# Antibody Fv variants against a Nymphaea colorata retrotransposon gag domain-containing protein

Target, retrotransposon gag domain-containing protein: MLTRKLQLYHKQDKHVIEYVSGFKAICDELAAIEKPLGDNDKVFWLVNGLGPRYELFMTSILKLPVPSYLDVVSLLQGHEKIKDLHAGETRLNNQMAFFTQ

Starting Fv, numbered sequentially along each chain: VH: QVQLVQSGAEVKKPGASVKVSCKASGYDFTSYFIHWVRQAPGQGLEWMGYIIPRYAYTKYNEKFRGKATMTSDTSASTAYMELSSLRSDDTAVYYCARTSEGTPALAYWGQGTTVTVSS VL: DIVMTQSPSTLSASVGDRVTITCKASQDVDDYVAWYQQKPGKAPKLLISDATTLQSGVPSRFSGSGSGTEFTLTISSLQPDDFATYFCQQFEDYPLTFGQGTKLEIK

A model of the two together, with the target as the first chain:
């Protein structure tokens, strides 16, 4: 059932591009059966698949007057870029420590 | 300042239900999640779930699905948690909580509501 | 579910002591760990977020360290006000989970 597929869709270890692409595919499937999600519902389900570490991101979106789905996608991509730089830096530092010890 | 003020202590019999309230002030209630956390006597903390008041969306810890029902009233800046079919092991202090502005950790807590279930 | 295991369960110490409480996660939680202090009859108080970030109004004698699966809360010089129960909590994945607590008692 597409509703359950939507409820179970989570970002986990996916890069934001993959996550958004997969989410869009589910939305397109719903539209194909004449049950398209509205813009606010897209925002809700996109955000639902994010983990607790994204709660601050989600609260910043909730302060905006009625953000569009495309606005949220754009903001998520910006947020993830900062997180990717931090994660890459951590992996490099751990690798360097291993080789220098 | 951000405040979460909870309803008073409740004493219930097994099989009853209880509705705990959490009134928020000092911030835009629709801009933050409200989390619920319980603490059984002499025990640790257990996350029960959250509600997003703007959309009335809830996420439950599966342990409490069917036991707890979370709602909100945005016009009253109040979140609610109802516990159904109470048993003695539902005896606990129940907290509402909100994150800080800078971290997803729970920075603001209500004073707690003691629910006692006894025959 | 991610299990957070604290040690020790009870710690006896004197004013002025340096104490360390450890929290071990059942899987990699990066630095998404918080530490809370709870006194009897009171709500938990957030001390440390993101493993190391001291919260506003928390004394500088409190510090956090760790990443991945092992985390520590350190009190560099114990004060009378610090006798309480301490909890770690992960926010890497739902459900959010807490350690079972460490009760810090006066010796």
């Amino acid at each position: 059932m597409l509703t359950r597929k939507l409820q179970l869709y989570h970002k986990q270890d996916k890069h934001v591009i993959e996550y958004v692409s997969g989410f869009k595919a589910i939305c397109d499937e719903l539209a194909a059966i004449e049950k398209p999600l509205g813009d606010n519902d897209k925002v809700f389900w996109l955000v639902n698949g994010l983990g607790p570490r994204y709660e601050l991101f989600m609260t910043s979106i909730l302060k905006l007057p009625v953000p569009s789905y495309l606005d949220v996608v754009s903001l998520l991509q910006g947020h993830e870029k900062i997180k990717d730089l931090h994660a890459g830096e951590t992996r490099l530092n751990n690798q360097m420590a291993f080789f220098t010890q | 300042q951000v405040q979460l003020v909870q309803s008073g202590a409740e004493v219930k019999k097994p099989g009853a239900s209880v509705k705990v309230s959490c009134k928020a002030s000092g911030y835009d209630f629709t801009s933050y999640f409200i989390h619920w956390v319980r603490q059984a006597p002499g025990q640790g903390l257990e996350w029960m779930g959250y509600i997003i008041p703007r959309y009335a969306y809830t996420k439950y810890n599966e342990k409490f699905r069917g036991k707890a029902t979370m709602t909100s009233d945005t016009s009253a800046s109040t979140a609610y948690m109802e516990l159904s079919s109470l048993r003695s092991d539902d005896t606990a202090v129940y907290y509402c909580a909100r994150t800080s502005e800078g971290t997803p950790a729970l920075a603001y807590w209500g004073q707690g509501t003691t629910v006692t279930v006894s025959s | 579910d991610i299990v957070m295991t604290q040690s020790p369960s009870t710690l006896s110490a004197s004013v002025g002591d340096r104490v360390t409480i450890t929290c071990k996660a059942s899987q990699d939680v990066d630095d998404y760990v918080a530490w809370y202090q709870q006194k009897p009859g009171k709500a938990p108080k957030l001390l440390i977020s993101d493993a190391t970030t001291l919260q506003s109004g928390v004394p500088s004698r409190f510090s956090g360290s760790g990443s991945g699966t092992e985390f520590t809360l350190t009190i560099s010089s114990l004060q009378p006000d610090d006798f309480a129960t301490y909890f770690c909590q992960q926010f890497e994945d739902y459900p959010l989970t807490f350690g079972q607590g460490t009760k810090l008692e006066i010796k």

All structures and binding effects were computed rather than measured, and they may be mistaken.

1. The first variant changed heavy-chain T to I at position 99 in CDR-H3, where threonine lay against target E55. Relative to the starting design, the mutation raised predicted affinity, and the variant became the incumbent. Isoleucine kept that contact and also reached target L56 and T59, suggesting that a longer aliphatic side chain better filled the space beside this helix.

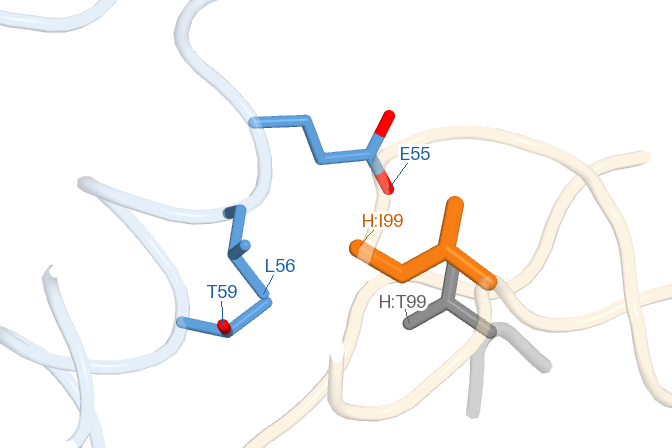
Heavy-chain T to I at position 99 with target E55, L56 and T59; in close-ups the old side chain is gray, the new one orange and target residues blue. These views use one predicted model apiece and draw its polar contacts as dashes; the text counts only contacts that most of the models share.

2. Heavy-chain T to A at position 58 was paired with light-chain E to Y at position 92. The CDR-H2 threonine had no lasting target contact, while the CDR-L3 glutamate formed a salt bridge with target R53. The binder was predicted to hold the target more firmly, and both mutations entered the incumbent. The tyrosine hydrogen-bonded to target D13, rested against target R53 and made a backbone hydrogen bond to it, while the alanine stayed out of contact. The tyrosine's contacts could have outweighed the lost salt bridge, but neither mutation was tested alone.

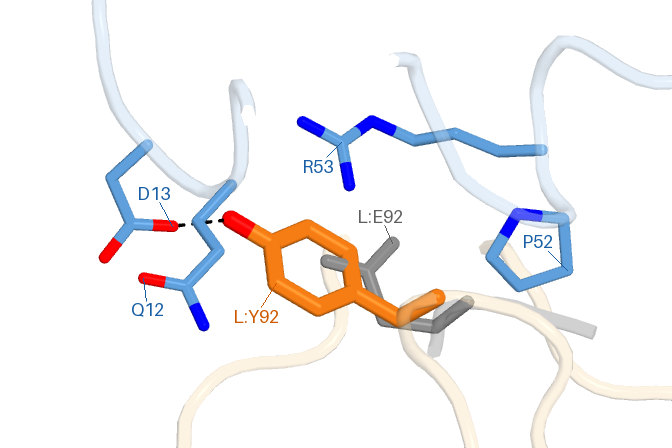
Light-chain E to Y at position 92 with target Q12, D13, P52 and R53.

3. Heavy-chain G to A at position 102 replaced a CDR-H3 glycine that grazed target L56. The modelled complex was about as stable as before, and the incumbent was kept. Alanine made the same marginal contact, so its methyl group apparently found little to engage.

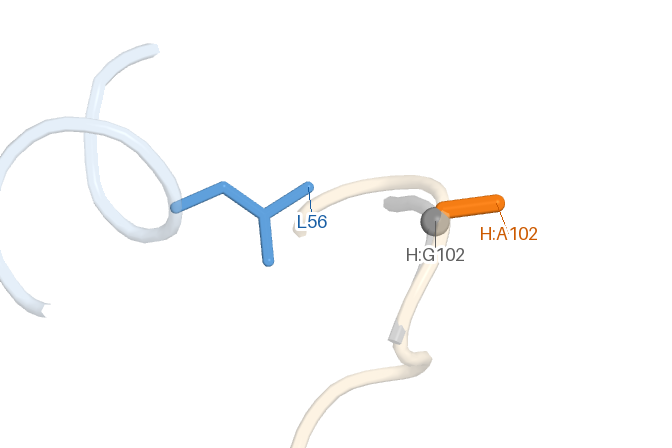
Heavy-chain G to A at position 102 with target L56.

4. Light-chain F to Y at position 91 altered a CDR-L3 residue that leaned on target R53 and shared a main-chain hydrogen bond with it. The predicted outcome for binding was essentially no change, and the incumbent stood. Tyrosine kept the bond but lost the packing, which suggested that the packing contributed little.

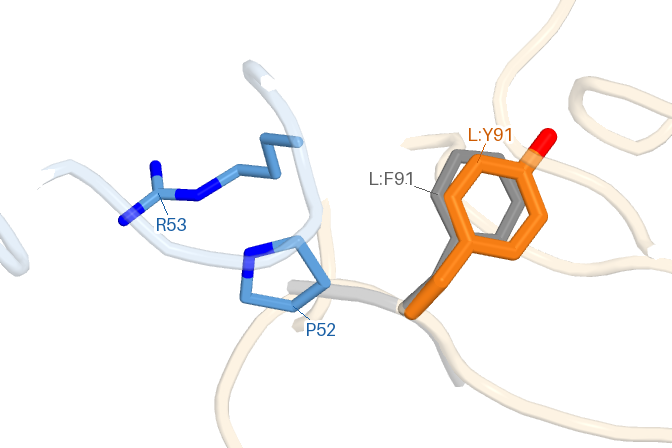
Light-chain F to Y at position 91 with target P52 and R53.

5. Heavy-chain R to L at position 54 replaced a CDR-H2 arginine that hydrogen-bonded to the backbone of target L62 and lay against target K63. Against the incumbent, the mutation raised computed affinity and was carried forward. Leucine contacted target K63 and L64, although the hydrogen bond disappeared and heavy-chain S31 lost its contact with target K63. Nonpolar packing, and the removal of a positive charge beside a lysine, probably outweighed those losses.

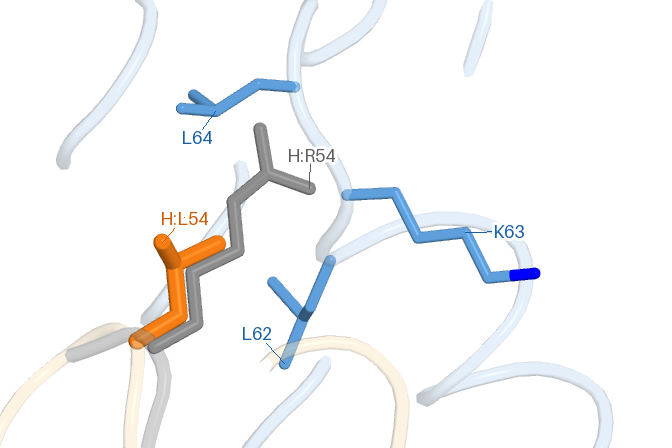
Heavy-chain R to L at position 54 with target L62, K63 and L64.

6. Light-chain F to W at position 91 enlarged the residue that met target R53 through packing and a main-chain hydrogen bond. The modelled binder held the target about as firmly, and the mutation was not adopted. Tryptophan lay against target R53 without the bond, and heavy-chain P104 lost contact with that arginine. The larger ring may have offset these losses.

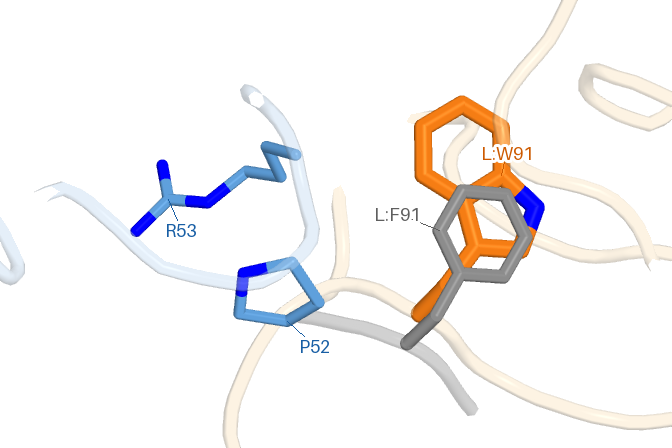
Light-chain F to W at position 91 with target P52 and R53.

7. This variant combined heavy-chain Y to T at position 50 with light-chain L to Y at position 96. The CDR-H2 tyrosine had brushed target N48 and M58, and the CDR-L3 leucine had rested on target P52. The complex was predicted to be less stable, so the incumbent remained. Light-chain Y96 kept the proline contact and hydrogen-bonded to target E55, while heavy-chain T50 made no persistent contact. At target N48, heavy-chain K59 gained a hydrogen bond to the backbone and heavy-chain Y57 lost its packing. A cavity left by one ring or crowding by the other could have cost more than the new bonds returned.

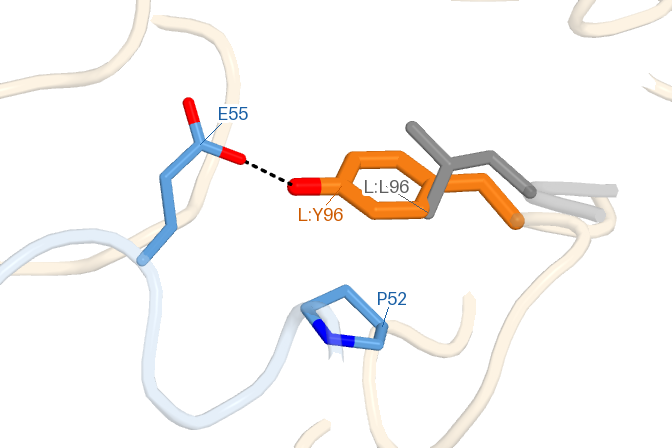
Light-chain L to Y at position 96 with target P52 and E55.

8. Heavy-chain Y to F at position 57 accompanied light-chain F to Y at position 91. The CDR-H2 tyrosine had covered target F44, W45 and N48, and the phenylalanine had engaged target R53. The computed result was no appreciable change in binding, and neither mutation was kept. Heavy-chain F57 preserved the same contacts, implying that the hydroxyl was dispensable, while light-chain Y91 again retained only the main-chain bond.

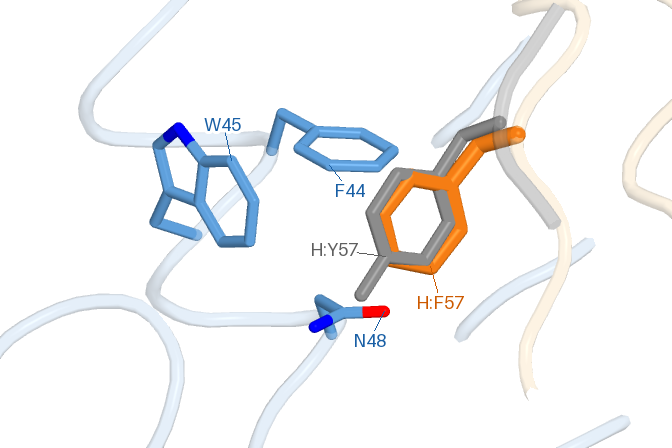
Heavy-chain Y to F at position 57 with target F44, W45 and N48.

9. Light-chain F to D at position 91 put a negative charge where the ring had lain against target R53. The mutation lowered predicted affinity relative to the incumbent and was discarded. Aspartate contacted target R53 and formed a salt bridge with it, but light-chain Y92 lost both its packing and its backbone hydrogen bond to that arginine. The bridge probably failed to repay this disruption and the cost of stripping water from a carboxylate.

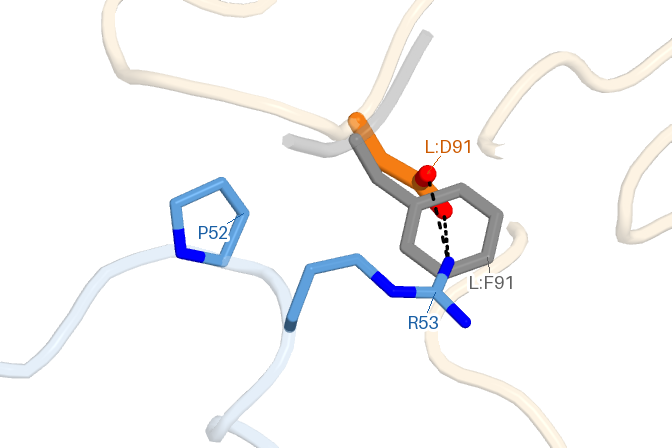
Light-chain F to D at position 91 with target P52 and R53.

10. Light-chain F to L at position 91 exchanged the ring beside target R53 for a smaller nonpolar group. The binder was expected to hold the target about as firmly, leaving the incumbent in place. Leucine only skimmed target P52 and R53, the main-chain bond was absent, and heavy-chain P104 lost its contact with the arginine. The position appeared to accept various sizeable, uncharged residues, all of which left the contacts of light-chain Y92 intact.

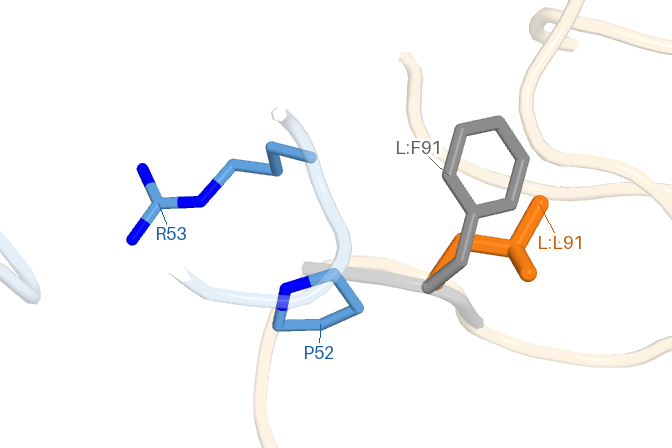
Light-chain F to L at position 91 with target P52 and R53.

11. Heavy-chain T to V at position 30 changed a CDR-H1 residue in faint contact with target L62. The predicted complex was about as stable as before, and threonine was retained. Valine came no more firmly into contact, so the site was probably too peripheral for the lost hydroxyl to matter.

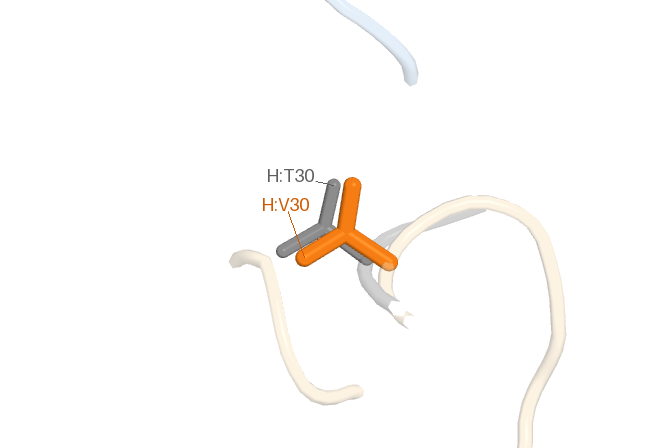
Heavy-chain T to V at position 30, with no target residue near enough to be drawn.

12. Heavy-chain Y to F at position 55 removed the hydroxyl from a CDR-H2 ring seated against target F44 and L62. Predicted binding showed little or no change, and the incumbent stood. Phenylalanine kept both contacts, consistent with the ring doing the work on this hydrophobic patch.

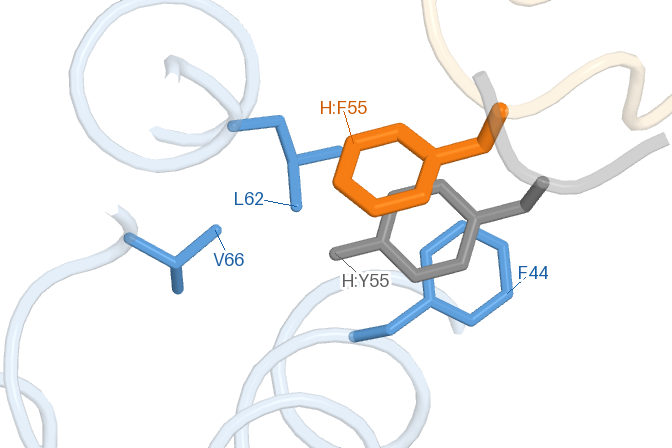
Heavy-chain Y to F at position 55 with target F44, L62 and V66.

13. Heavy-chain I to Y at position 99 was combined with light-chain D to S at position 93. In the incumbent, the isoleucine lay against target E55 and L56, and the CDR-L3 aspartate grazed target Q12 and P52. The pair lowered predicted affinity sharply and was rejected. Tyrosine kept the isoleucine's contacts and hydrogen-bonded to target T59, while serine remained marginal. Light-chain Y94 gained a hydrogen bond to target E55, and light-chain F91 lost its packing with target R53. These contacts did not explain so large a decline. The rigid ring may have strained the interface, or the aspartate may have supported its loop.

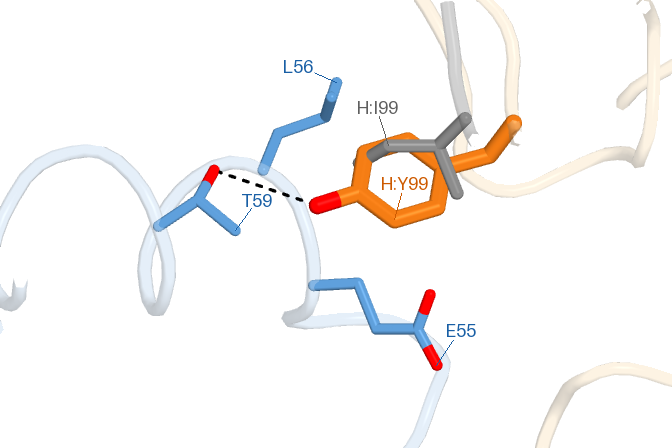
Heavy-chain I to Y at position 99 with target E55, L56 and T59.

14. Light-chain Y to F at position 32 altered a CDR-L1 residue that rested on target R53 and hydrogen-bonded to target K83. The modelled binder held the target about as firmly, and tyrosine was kept. Phenylalanine retained only the arginine contact, suggesting that the bond to the lysine added little.

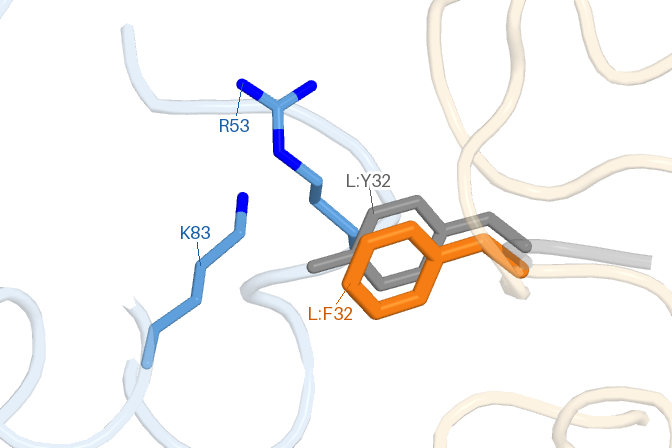
Light-chain Y to F at position 32 with target R53 and K83.

15. Heavy-chain T to Y at position 103 enlarged a CDR-H3 residue that scarcely reached target L56. The computed stability of the complex stayed about the same, and the incumbent was unchanged. Tyrosine also only brushed that leucine, so its extra surface apparently went unused.

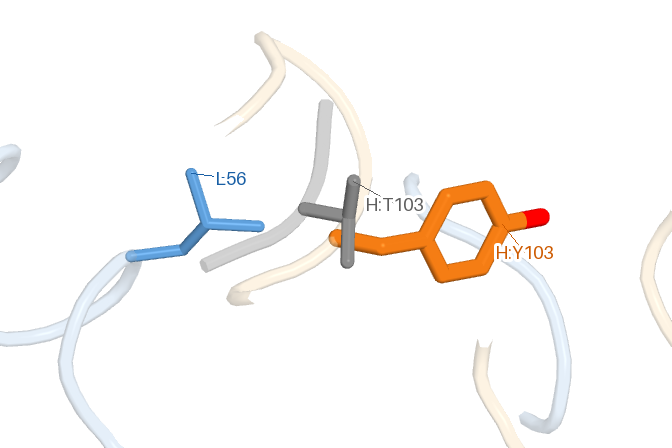
Heavy-chain T to Y at position 103 with target L56.

16. Heavy-chain I to R at position 99 was paired with light-chain Y to F at position 32. The isoleucine had contacted target E55 and L56, and the tyrosine target R53 and K83. The predicted outcome was essentially unchanged binding, and neither mutation was adopted. Arginine kept the packing and hydrogen-bonded to target T59, while phenylalanine lay against target R53 and K83. Because the light-chain mutation had been neutral alone, arginine appeared to be tolerated, perhaps because its flexible aliphatic stem could stand in for isoleucine.

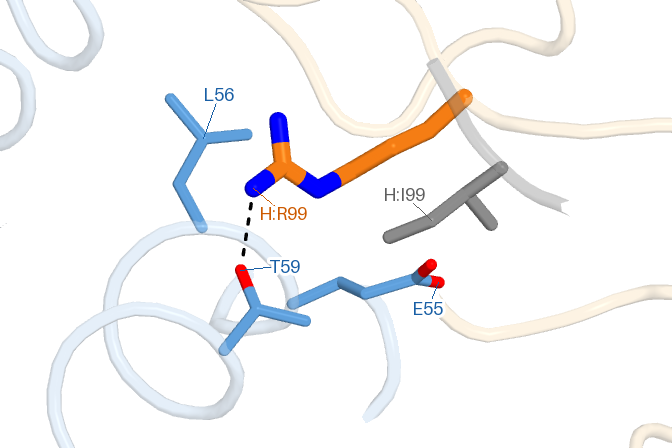
Heavy-chain I to R at position 99 with target E55, L56 and T59.

17. This variant changed heavy-chain Y to K at position 55 and heavy-chain E to W at position 101. The tyrosine had covered target F44 and L62, and the CDR-H3 glutamate had skimmed target L56. Predicted affinity fell below that of the incumbent, which was retained. Lysine contacted only target F44, tryptophan remained marginal, and light-chain Y92 gained packing against target D13. Poorer coverage of the hydrophobic patch was a plausible cause, although the two mutations were not separated.

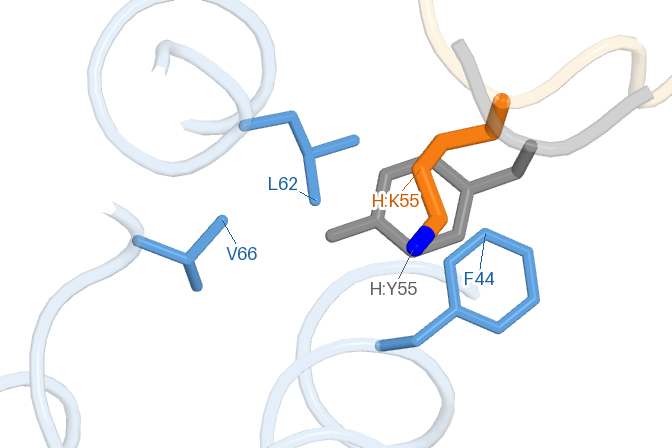
Heavy-chain Y to K at position 55 with target F44, L62 and V66.

The best design overall was variant 5, which carried heavy-chain L54, A58 and I99 and light-chain Y92. It was predicted to bind far better than the starting design, and its interface was modelled with confidence.

Final Fv: VH: QVQLVQSGAEVKKPGASVKVSCKASGYDFTSYFIHWVRQAPGQGLEWMGYIIPLYAYAKYNEKFRGKATMTSDTSASTAYMELSSLRSDDTAVYYCARISEGTPALAYWGQGTTVTVSS VL: DIVMTQSPSTLSASVGDRVTITCKASQDVDDYVAWYQQKPGKAPKLLISDATTLQSGVPSRFSGSGSGTEFTLTISSLQPDDFATYFCQQFYDYPLTFGQGTKLEIK

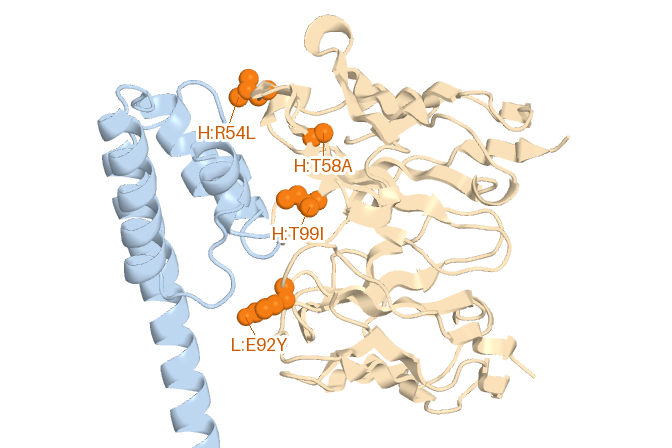
The whole final complex, with the target pale blue, the binder pale orange and side chains that differ from the start as orange spheres.

The predictions favored nonpolar and aromatic heavy-chain residues over the target's hydrophobic surface. Heavy-chain I52, Y55 and Y57 surrounded target F44, with either tyrosine or phenylalanine serving at positions 55 and 57, and leucine outperformed arginine at position 54 beside target K63 and L64. On the helix bearing target E55, heavy-chain F33 supplied packing, heavy-chain H35 supplied a hydrogen bond, and heavy-chain position 99 suited a side chain with more aliphatic reach than threonine.

Around target R53, the predictions favored light-chain Y92, tested only together with heavy-chain A58, along with an aromatic ring at light-chain position 32 and a sizeable uncharged residue at position 91. Heavy-chain P104 also met this arginine, and light-chain Y94 and L96 covered target P52. Mutations at peripheral heavy-chain positions 30, 102 and 103 offered no predicted gain.

The predictions disfavored light-chain D91 and three combinations: heavy-chain T50 with light-chain Y96, heavy-chain K55 with W101, and especially heavy-chain Y99 with light-chain S93. An added hydrogen bond or salt bridge did not by itself signal better predicted binding, particularly when neighboring residues lost their packing.